# Side-chain swaps in a nanobody against a Pseudomonas DUF1652 protein

The target is a DUF1652 domain-containing protein from Pseudomonas.

Target sequence: MPTRFEAARTLIESSFTPFDCKCTLERDSFSVRIYDATDDMTHLVVTGIPLFKLDTPSGAQQVVDEIRAELAMTRLSSAGALSSF

Starting nanobody: QVQLVESGGGLVQAGGSLRLSCAASGSISSSYAMGWYRQAPGKERELVAAIFSDGSTYYADSVKGRFTISRDNAKNTVYLQMNSLKPEDTAVYYCNFQETRRNVLIVGADGYWGKGTPVTVSS

This is the structural model for those sequences.
Amino acid sequence: MPTRFEAARTLIESSFTPFDCKCTLERDSFSVRIYDATDDMTHLVVTGIPLFKLDTPSGAQQVVDEIRAELAMTRLSSAGALSSF
Amino acid sequence: QVQLVESGGGLVQAGGSLRLSCAASGSISSSYAMGWYRQAPGKERELVAAIFSDGSTYYADSVKGRFTISRDNAKNTVYLQMNSLKPEDTAVYYCNFQETRRNVLIVGADGYWGKGTPVTVSS
């Protein structure tokens, strides 16, 4: 059985198809990279996400939802002020 | 409303070091990301490193452990210390500034760009 951190990481990393996603753990936080694996081009990076978001599936889902909102706003080019964490 | 001036590029032998600077001026918000990108001839511009207003950082895997991004808040200046340089690091390096809300950097989003500073690493 994966640990709860590993299960939450897997949830996040599998949520962005057709883009690829990599989570990187740091001392007190983690970061998320959304990229296209065919050319390794990064589309979005989020840093400084609190580790407690990995404690529960609801925390991990909240991270996913917020990143999806940011990705949607890149197609709108000007609407970034409406999003929040 | 933000102007960016890069400096510190040049020619260096493989294994050498350079320090790039990016000075930001104008209307600087309290929440932002500043990043370094590079573009080699015939390739797309790629994100190399970024630093956010809260001090958190990001590095591309190709430079992690060799490059360090840092900031002097009093000068609104971001630095990229590049050590153990390789010929594959040869590119024009660009500084970018984006206003952010949550430590998010969106590659290709609107923002402010410098003119670029060329770096050549000879073998």
């Amino acid at each position: 059985m994966p640990t709860r951190f590993e299960a939450a990481r897997t949830l996040i990393e599998s949520s962005f198809t057709p883009f690829d996603c990599k989570c990187t753990l740091e001392r007190d936080s983690f970061s998320v990279r959304i990229y296209d694996a065919t050319d390794d081009m990064t589309h979005l990076v989020v840093t400084g996400i609190p580790l407690f978001k990995l404690d529960t599936p609801s925390g991990a889902q909240q991270v996913v939802d917020e990143i999806r909102a940011e990705l949607a706003m890149t197609r709108l080019s000007s609407a970034g002020a409406l999003s929040s964490f | 409303q933000v102007q960016l001036v890069e400096s510190g590029g040049g020619l260096v032998q493989a294994g050498g070091s350079l320090r790039l600077s990016c000075a930001a001026s104008g209307s600087i918000s309290s929440s932002y990301a500043m990043g370094w990108y590079r573009q080699a001839p015939g390739k797309e511009r790629e994100l190399v490193a970024a630093i956010f207003s809260d001090g958190s950082t990001y590095y591309a895997d190709s430079v992690k452990g060799r490059f360090t991004i840092s900031r002097d808040n009093a000068k609104n200046t971001v630095y990229l210390q590049m050590n153990s340089l390789k010929p594959e690091d040869t590119a024009v390096y660009y500084c970018n500034f984006q206003e952010t809300r949550r430590n998010v950097l969106i590659v290709g989003a609107d923002g402010y760009w410098g003119k670029g500073t060329p770096v050549t690493v000879s073998s």

Every structure and binding outcome here comes from computation, not experiment. Residues are numbered sequentially along each chain, without an antibody numbering scheme.

The nanobody's CDR3 loop lies along a target strand, with binder N103, L105 and V107 hydrogen bonding, backbone to backbone, to target T47, V45 and H43. Between them, binder V104 and I106 reach toward a target helix carrying E70 and T74. From CDR2, F52 and S56 meet target T47, and Y58 rests against target V45. In the framework, D61 forms a salt bridge with target K22, while E44 touches target M41 and sits near the like-charged target D39.

All swaps are in the binder. Each mutant is made from and compared with the current lead, initially the starting design, and its swaps carry forward only if it improves on that lead.

## L105N and V107I

Problem: What happens when CDR3 takes the polar L105N and the slightly larger V107I?

Solution: The pair is predicted to be damaging. L105 and V107 pair with the backbone of target V45 and H43, but the mutant cannot be placed reliably. Disturbed strand pairing is a plausible cause, though neither swap is tested alone.

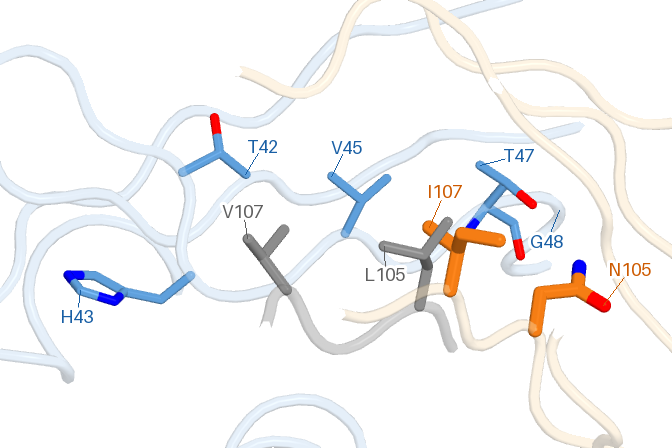
L105N and V107I, laid onto the earlier design's pose near target T42, H43 and V45, with old side chains gray, new ones orange and target residues blue. Throughout, dashed lines are the polar contacts of just the one model drawn; the text follows the consensus of the predictions, so the two can differ.

## I106L and D110P

Problem: How does CDR3 respond to I106L together with D110P?

Solution: These swaps are predicted to be tolerated, with little net change. I106 touches target T74, while L106 also reaches target L44 and E70. P110 grazes target S77, where aspartate has no steady partner, and binder E44 no longer sits near target D39. The added contacts bring no clear gain, so the current lead stays.

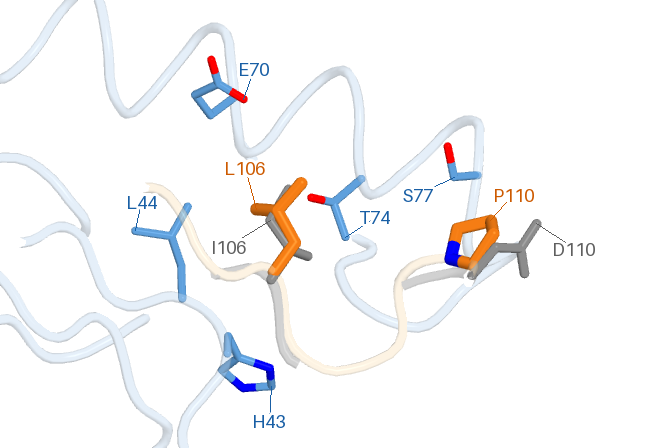
I106L and D110P beside target L44, E70, T74 and S77.

## N103W and I106S

Problem: What follows from enlarging one CDR3 residue, N103W, and shrinking another, I106S?

Solution: The combination is predicted to be severely damaging, and no dependable binding pose emerges. Tryptophan may crowd the spot where N103 hydrogen bonds to the target T47 backbone, while serine offers little of the nonpolar surface I106 sets against target T74.

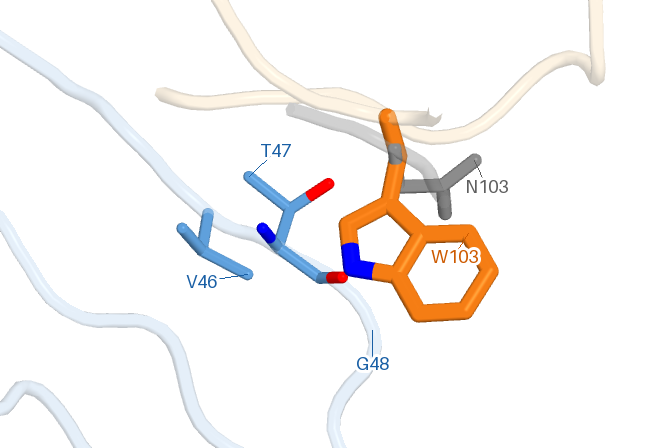
N103W near target V46, T47 and G48.

## F52R

Problem: Can arginine stand in for phenylalanine in CDR2, as F52R?

Solution: By itself, this swap is predicted to be highly damaging. F52 lies against target T47, and with arginine the model finds no convincing complex. A flexible, charged side chain probably makes a poor substitute for a flat nonpolar ring here.

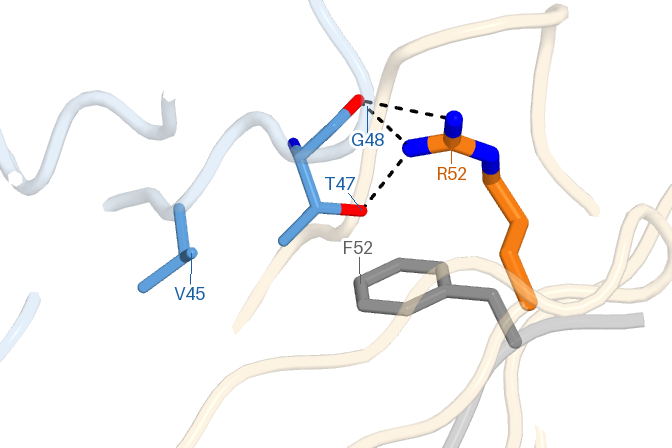
F52R near target V45, T47 and G48.

## R102S and V104H

Problem: What do R102S and V104H do in the middle of CDR3?

Solution: Together they are predicted to be damaging, leaving the binder's position uncertain. R102 only skims target V46, E66 and E70, whereas V104 nestles against target L44, V46 and E70. Polar histidine may suit that largely greasy patch poorly, although losing arginine near the glutamates could also matter.

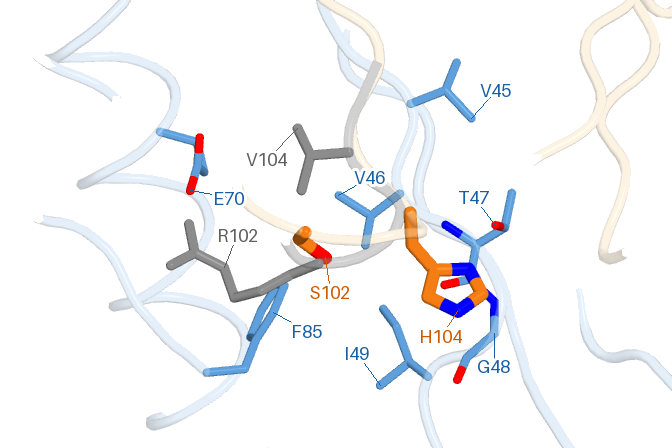
R102S and V104H, laid onto the earlier design's pose near target V45, V46 and E70.

## S56T and Y58F

Problem: S56T adds a methyl group to CDR2 and Y58F removes a hydroxyl. What is the effect?

Solution: The pair is predicted to be advantageous and enters the current lead. T56 keeps serine's hydrogen bond to target T47. F58 retains the contact with target V45 and adds target R33, while framework E46 now touches target M41. The less polar ring may settle better against the target strands, but the credit cannot be divided between the swaps.

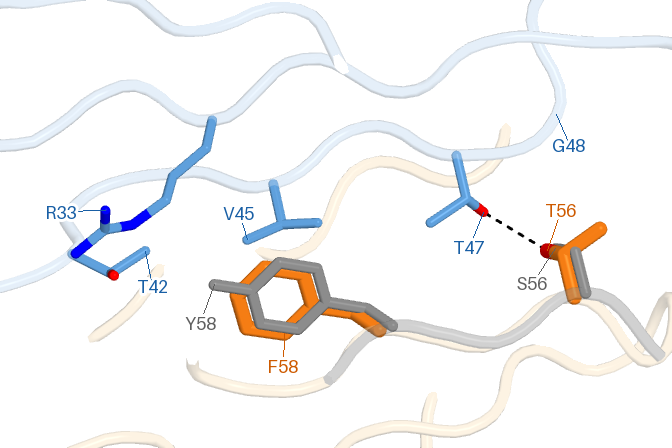
S56T and Y58F beside target R33, V45 and T47.

## L105I and V107A

Problem: Both L105I and V107A keep CDR3 nonpolar. How does this mutant fare?

Solution: It is predicted to be very damaging. The current lead's backbone bonds to target V45 and H43 give way to an unreliable pose. Alanine offers less surface than valine to target T42 and H43, and isoleucine moves a branch closer to the backbone, so either could contribute.

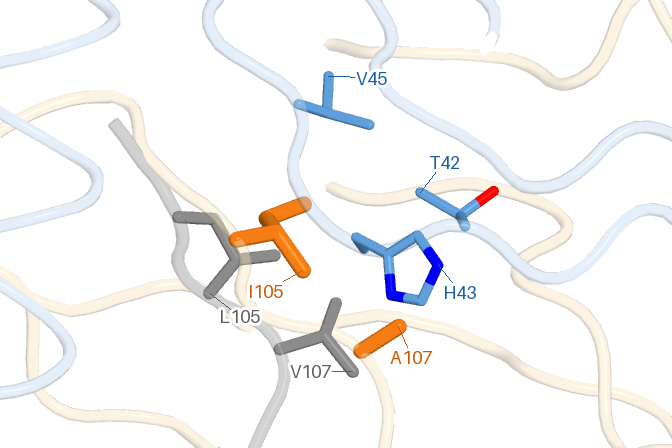
L105I and V107A near target T42, H43 and V45.

## T57E and L105E

Problem: What comes of placing glutamates in CDR2 and CDR3 through T57E and L105E?

Solution: The result is predicted to be severely damaging, with no trustworthy docked arrangement. T57 only brushes target T47, whereas L105 belongs to the paired strand. A charge beside nonpolar target V45 is the likelier problem, though it is not isolated.

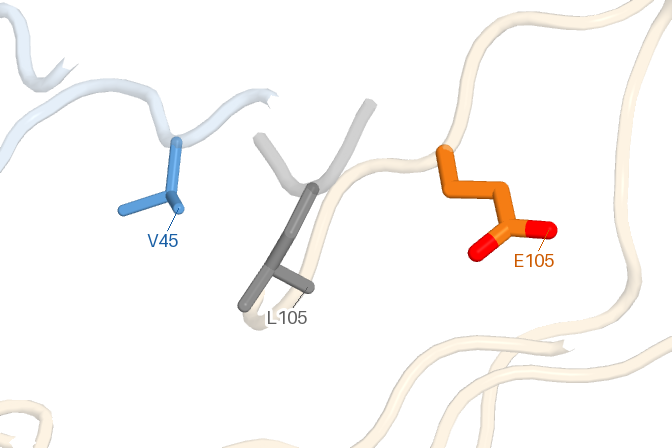
L105E, laid onto the earlier design's pose beside target V45.

## E99V and V104I

Problem: How do E99V and V104I, both making CDR3 more hydrophobic, affect the design?

Solution: This mutant is predicted to be advantageous and becomes the current lead. I104 keeps valine's contacts with target L44, V46 and E70 and extends to target I67, suggesting a better fill between strand and helix. Binder R102 also settles against target E66. Position 99 has no steady target partner before or after, but could contribute indirectly.

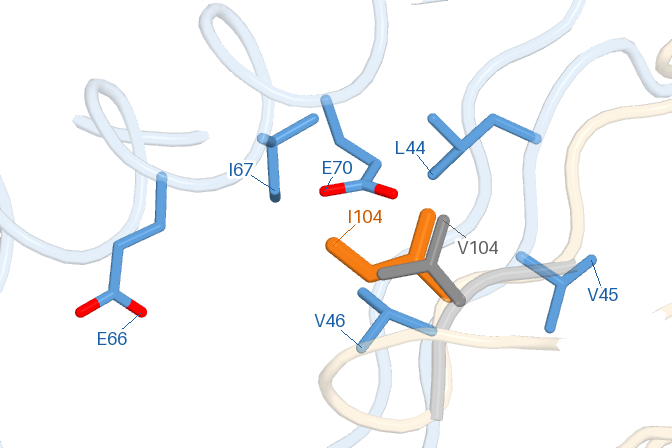
V104I among target L44, V46, I67 and E70.

## N103T and A109W

Problem: What is the effect of pairing N103T with the bulky A109W in CDR3?

Solution: These swaps are predicted to be highly damaging, and the pose becomes doubtful. In the current lead, N103 hydrogen bonds to both the backbone and side chain of target T47, an arrangement the shorter threonine may not reproduce. A109 has no steady contact, but tryptophan there might intrude.

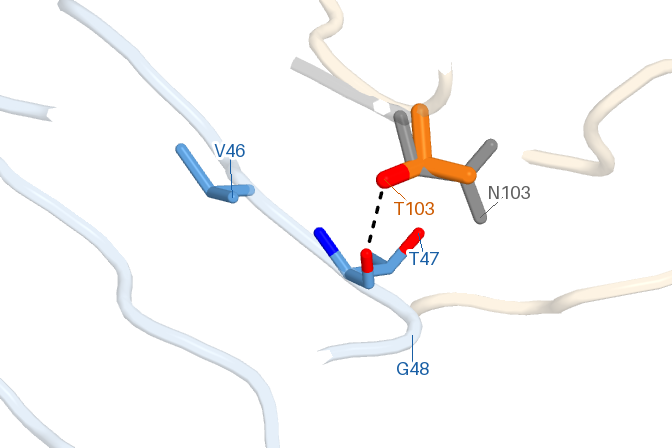
N103T near target V46, T47 and G48.

## F52S and N103S

Problem: Can small serines serve in CDR2 and CDR3, as F52S and N103S?

Solution: The double swap is predicted to be very damaging. Both original residues hold target T47, F52 with its ring and N103 with hydrogen bonds. Shortening both probably removes too much support, and the mutant finds no credible pose.

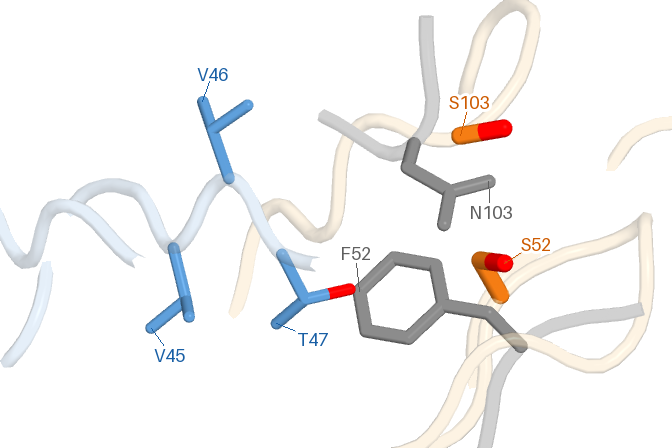
F52S and N103S near target V45, V46 and T47.

## G111S

Problem: What does G111S do near the end of CDR3?

Solution: The swap is predicted to be advantageous and joins the current lead. Neither residue touches the target steadily, so contacts do not explain the gain. Serine is less flexible than glycine and might steady the loop.

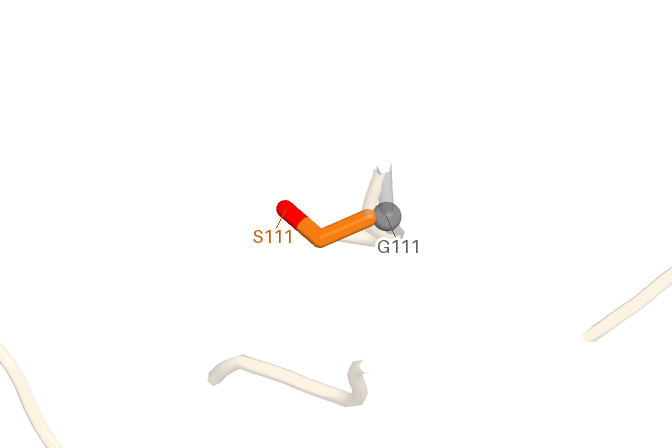
G111S, with no target residue close enough to be drawn.

## L105Y and A109M

Problem: How does CDR3 handle the larger side chains of L105Y and A109M?

Solution: This pairing is predicted to be severely damaging, yielding no reliable complex. Tyrosine may fit poorly where L105 pairs with target V45. Methionine could also crowd target T74 and S78, which A109 now lightly touches.

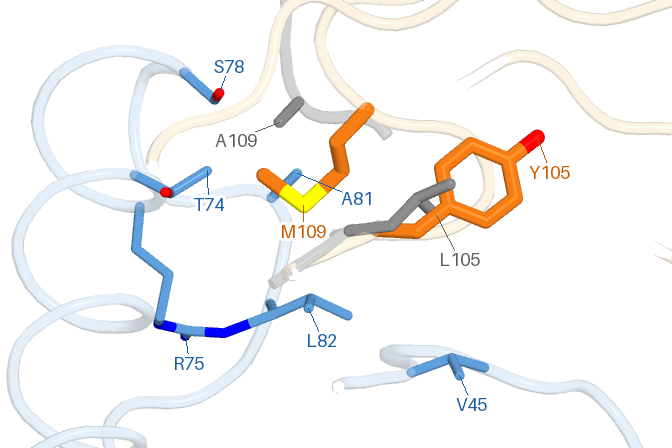
L105Y and A109M near target V45, T74 and S78.

## R102Y

Problem: What happens when R102Y trades a CDR3 charge for an aromatic ring?

Solution: The trade is predicted to be tolerated, with no real gain, and is not kept. R102 leans on target E66, while tyrosine leans on target E70. A positive charge therefore seems dispensable at this position.

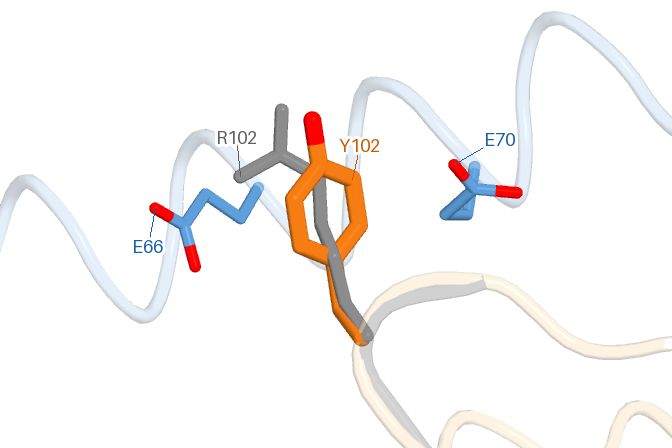
R102Y beside target E66 and E70.

## R101K and L105I

Problem: R101K preserves charge and L105I preserves size. What do they do together in CDR3?

Solution: They are predicted to be highly damaging. R101 lies against target E70 and forms a salt bridge with it, but lysine only grazes it, and binder R102 takes up the bridge. I105 keeps its backbone bond to target V45. However, binder N103 loses a hydrogen bond to the target T47 backbone, I104 loses target I67, and V107 loses target T42, suggesting a wider loosening of the loop.

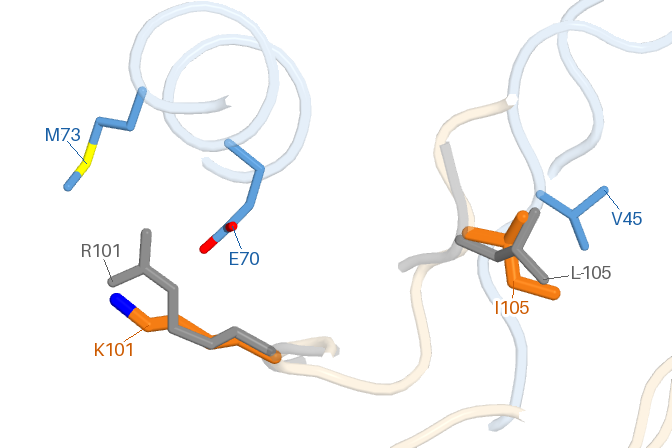
R101K and L105I near target V45, E70 and M73.

## T57V and D110T

Problem: How does the design take T57V in CDR2 with D110T in CDR3?

Solution: Little changes: the mutant is predicted to be tolerated, and the current lead stands. Valine brushes target T47 just as threonine does, while T110 gives up aspartate's faint contact with target S77 and S78. Both positions appear peripheral.

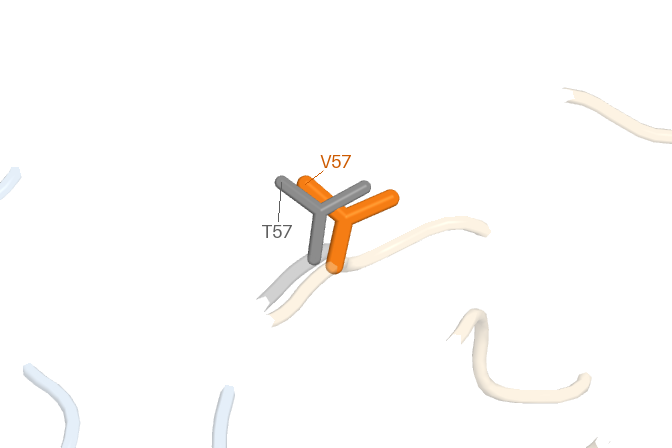
T57V, with no target residue close enough to be drawn.

## I104F

Problem: What does an aromatic ring do at CDR3 position 104, as I104F?

Solution: The swap is predicted to be tolerated, without improvement, and is not carried forward. F104 keeps isoleucine's contacts with target L44, V46, I67 and E70 and adds target E66. Meanwhile, binder R101 loses its packing against target E70, and I106 loses target E70 and L71. The ring seems to gain contact at its neighbours' expense.

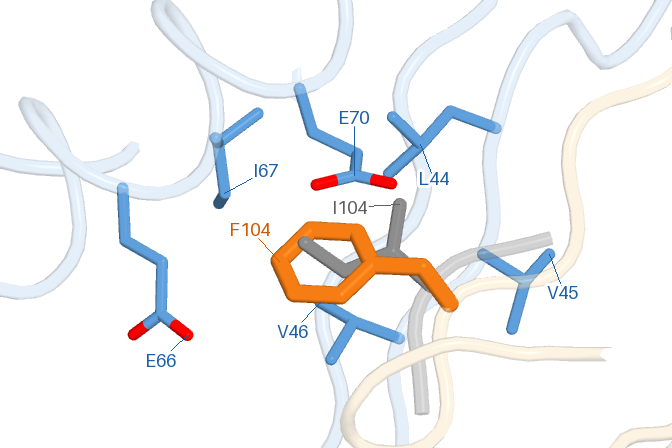
I104F among target L44, V46, E66, I67 and E70.

## F52I and D110G

Problem: What results from combining F52I in CDR2 with D110G in CDR3?

Solution: The combination is predicted to be very damaging, with no secure placement on the target. D110 only skims target S77 and S78 and accepts other replacements, so suspicion falls on removing the F52 ring from target T47. Added flexibility from glycine cannot be excluded.

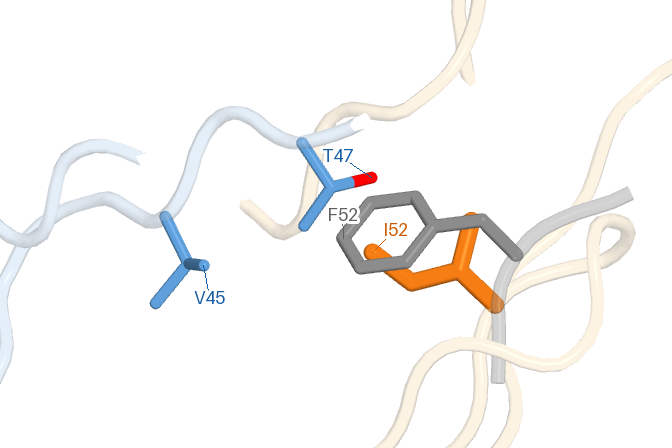
F52I near target V45 and T47.

## L105I

Problem: What does L105I do to CDR3 on its own?

Solution: Even alone, it is predicted to be severely damaging. The backbone bond to target V45 survives, but binder N103 loses a hydrogen bond to target T47 and I104 loses target I67. Leucine's exact shape may help seat its neighbours, which would fit the losses in every mutant altering this position. L105I could also account for much of the damage seen alongside V107A and R101K.

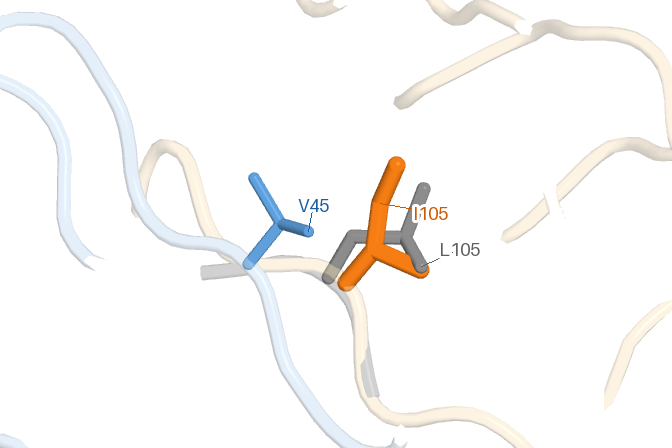
L105I beside target V45.

## The final design

The best design overall carries S56T, Y58F, E99V, V104I and G111S. It is predicted to be strongly advantageous relative to the start, and its interface is modelled with confidence.

Final nanobody: QVQLVESGGGLVQAGGSLRLSCAASGSISSSYAMGWYRQAPGKERELVAAIFSDGTTFYADSVKGRFTISRDNAKNTVYLQMNSLKPEDTAVYYCNFQVTRRNILIVGADSYWGKGTPVTVSS

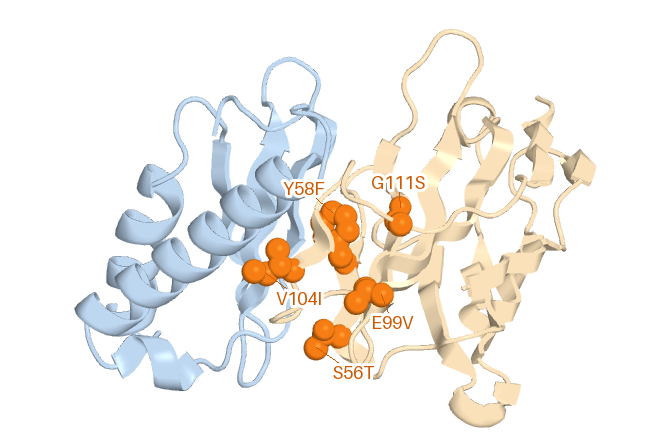
The whole final complex, with the target pale blue, the binder pale orange and the side chains that differ from the start as orange spheres.

## What this target wants from a binder

The predictions favor a CDR3 strand that pairs through binder N103, L105 and V107 with target T47, V45 and H43. Leucine is preferred at 105, where even isoleucine is costly. Asparagine at 103 and valine at 107 are the safest choices, although neither is replaced in isolation.

Toward the target helix, the models favor hydrophobic side chains: isoleucine or phenylalanine at binder 104, against target L44, V46 and I67, and isoleucine or leucine at binder 106, against target T74. Binder R101 supplies a salt bridge to target E70. In CDR2, the favored arrangement sets F52 and a hydrogen-bonding T56 against target T47, with F58 against target R33 and V45.

Binder positions 57, 102 and 110 accept some variation, and serine is favored over glycine at 111 despite having no steady target contact. The predictions argue against replacing L105 or removing the F52 ring and, less conclusively, against polar residues at 104 and 106 or bulky ones at 109.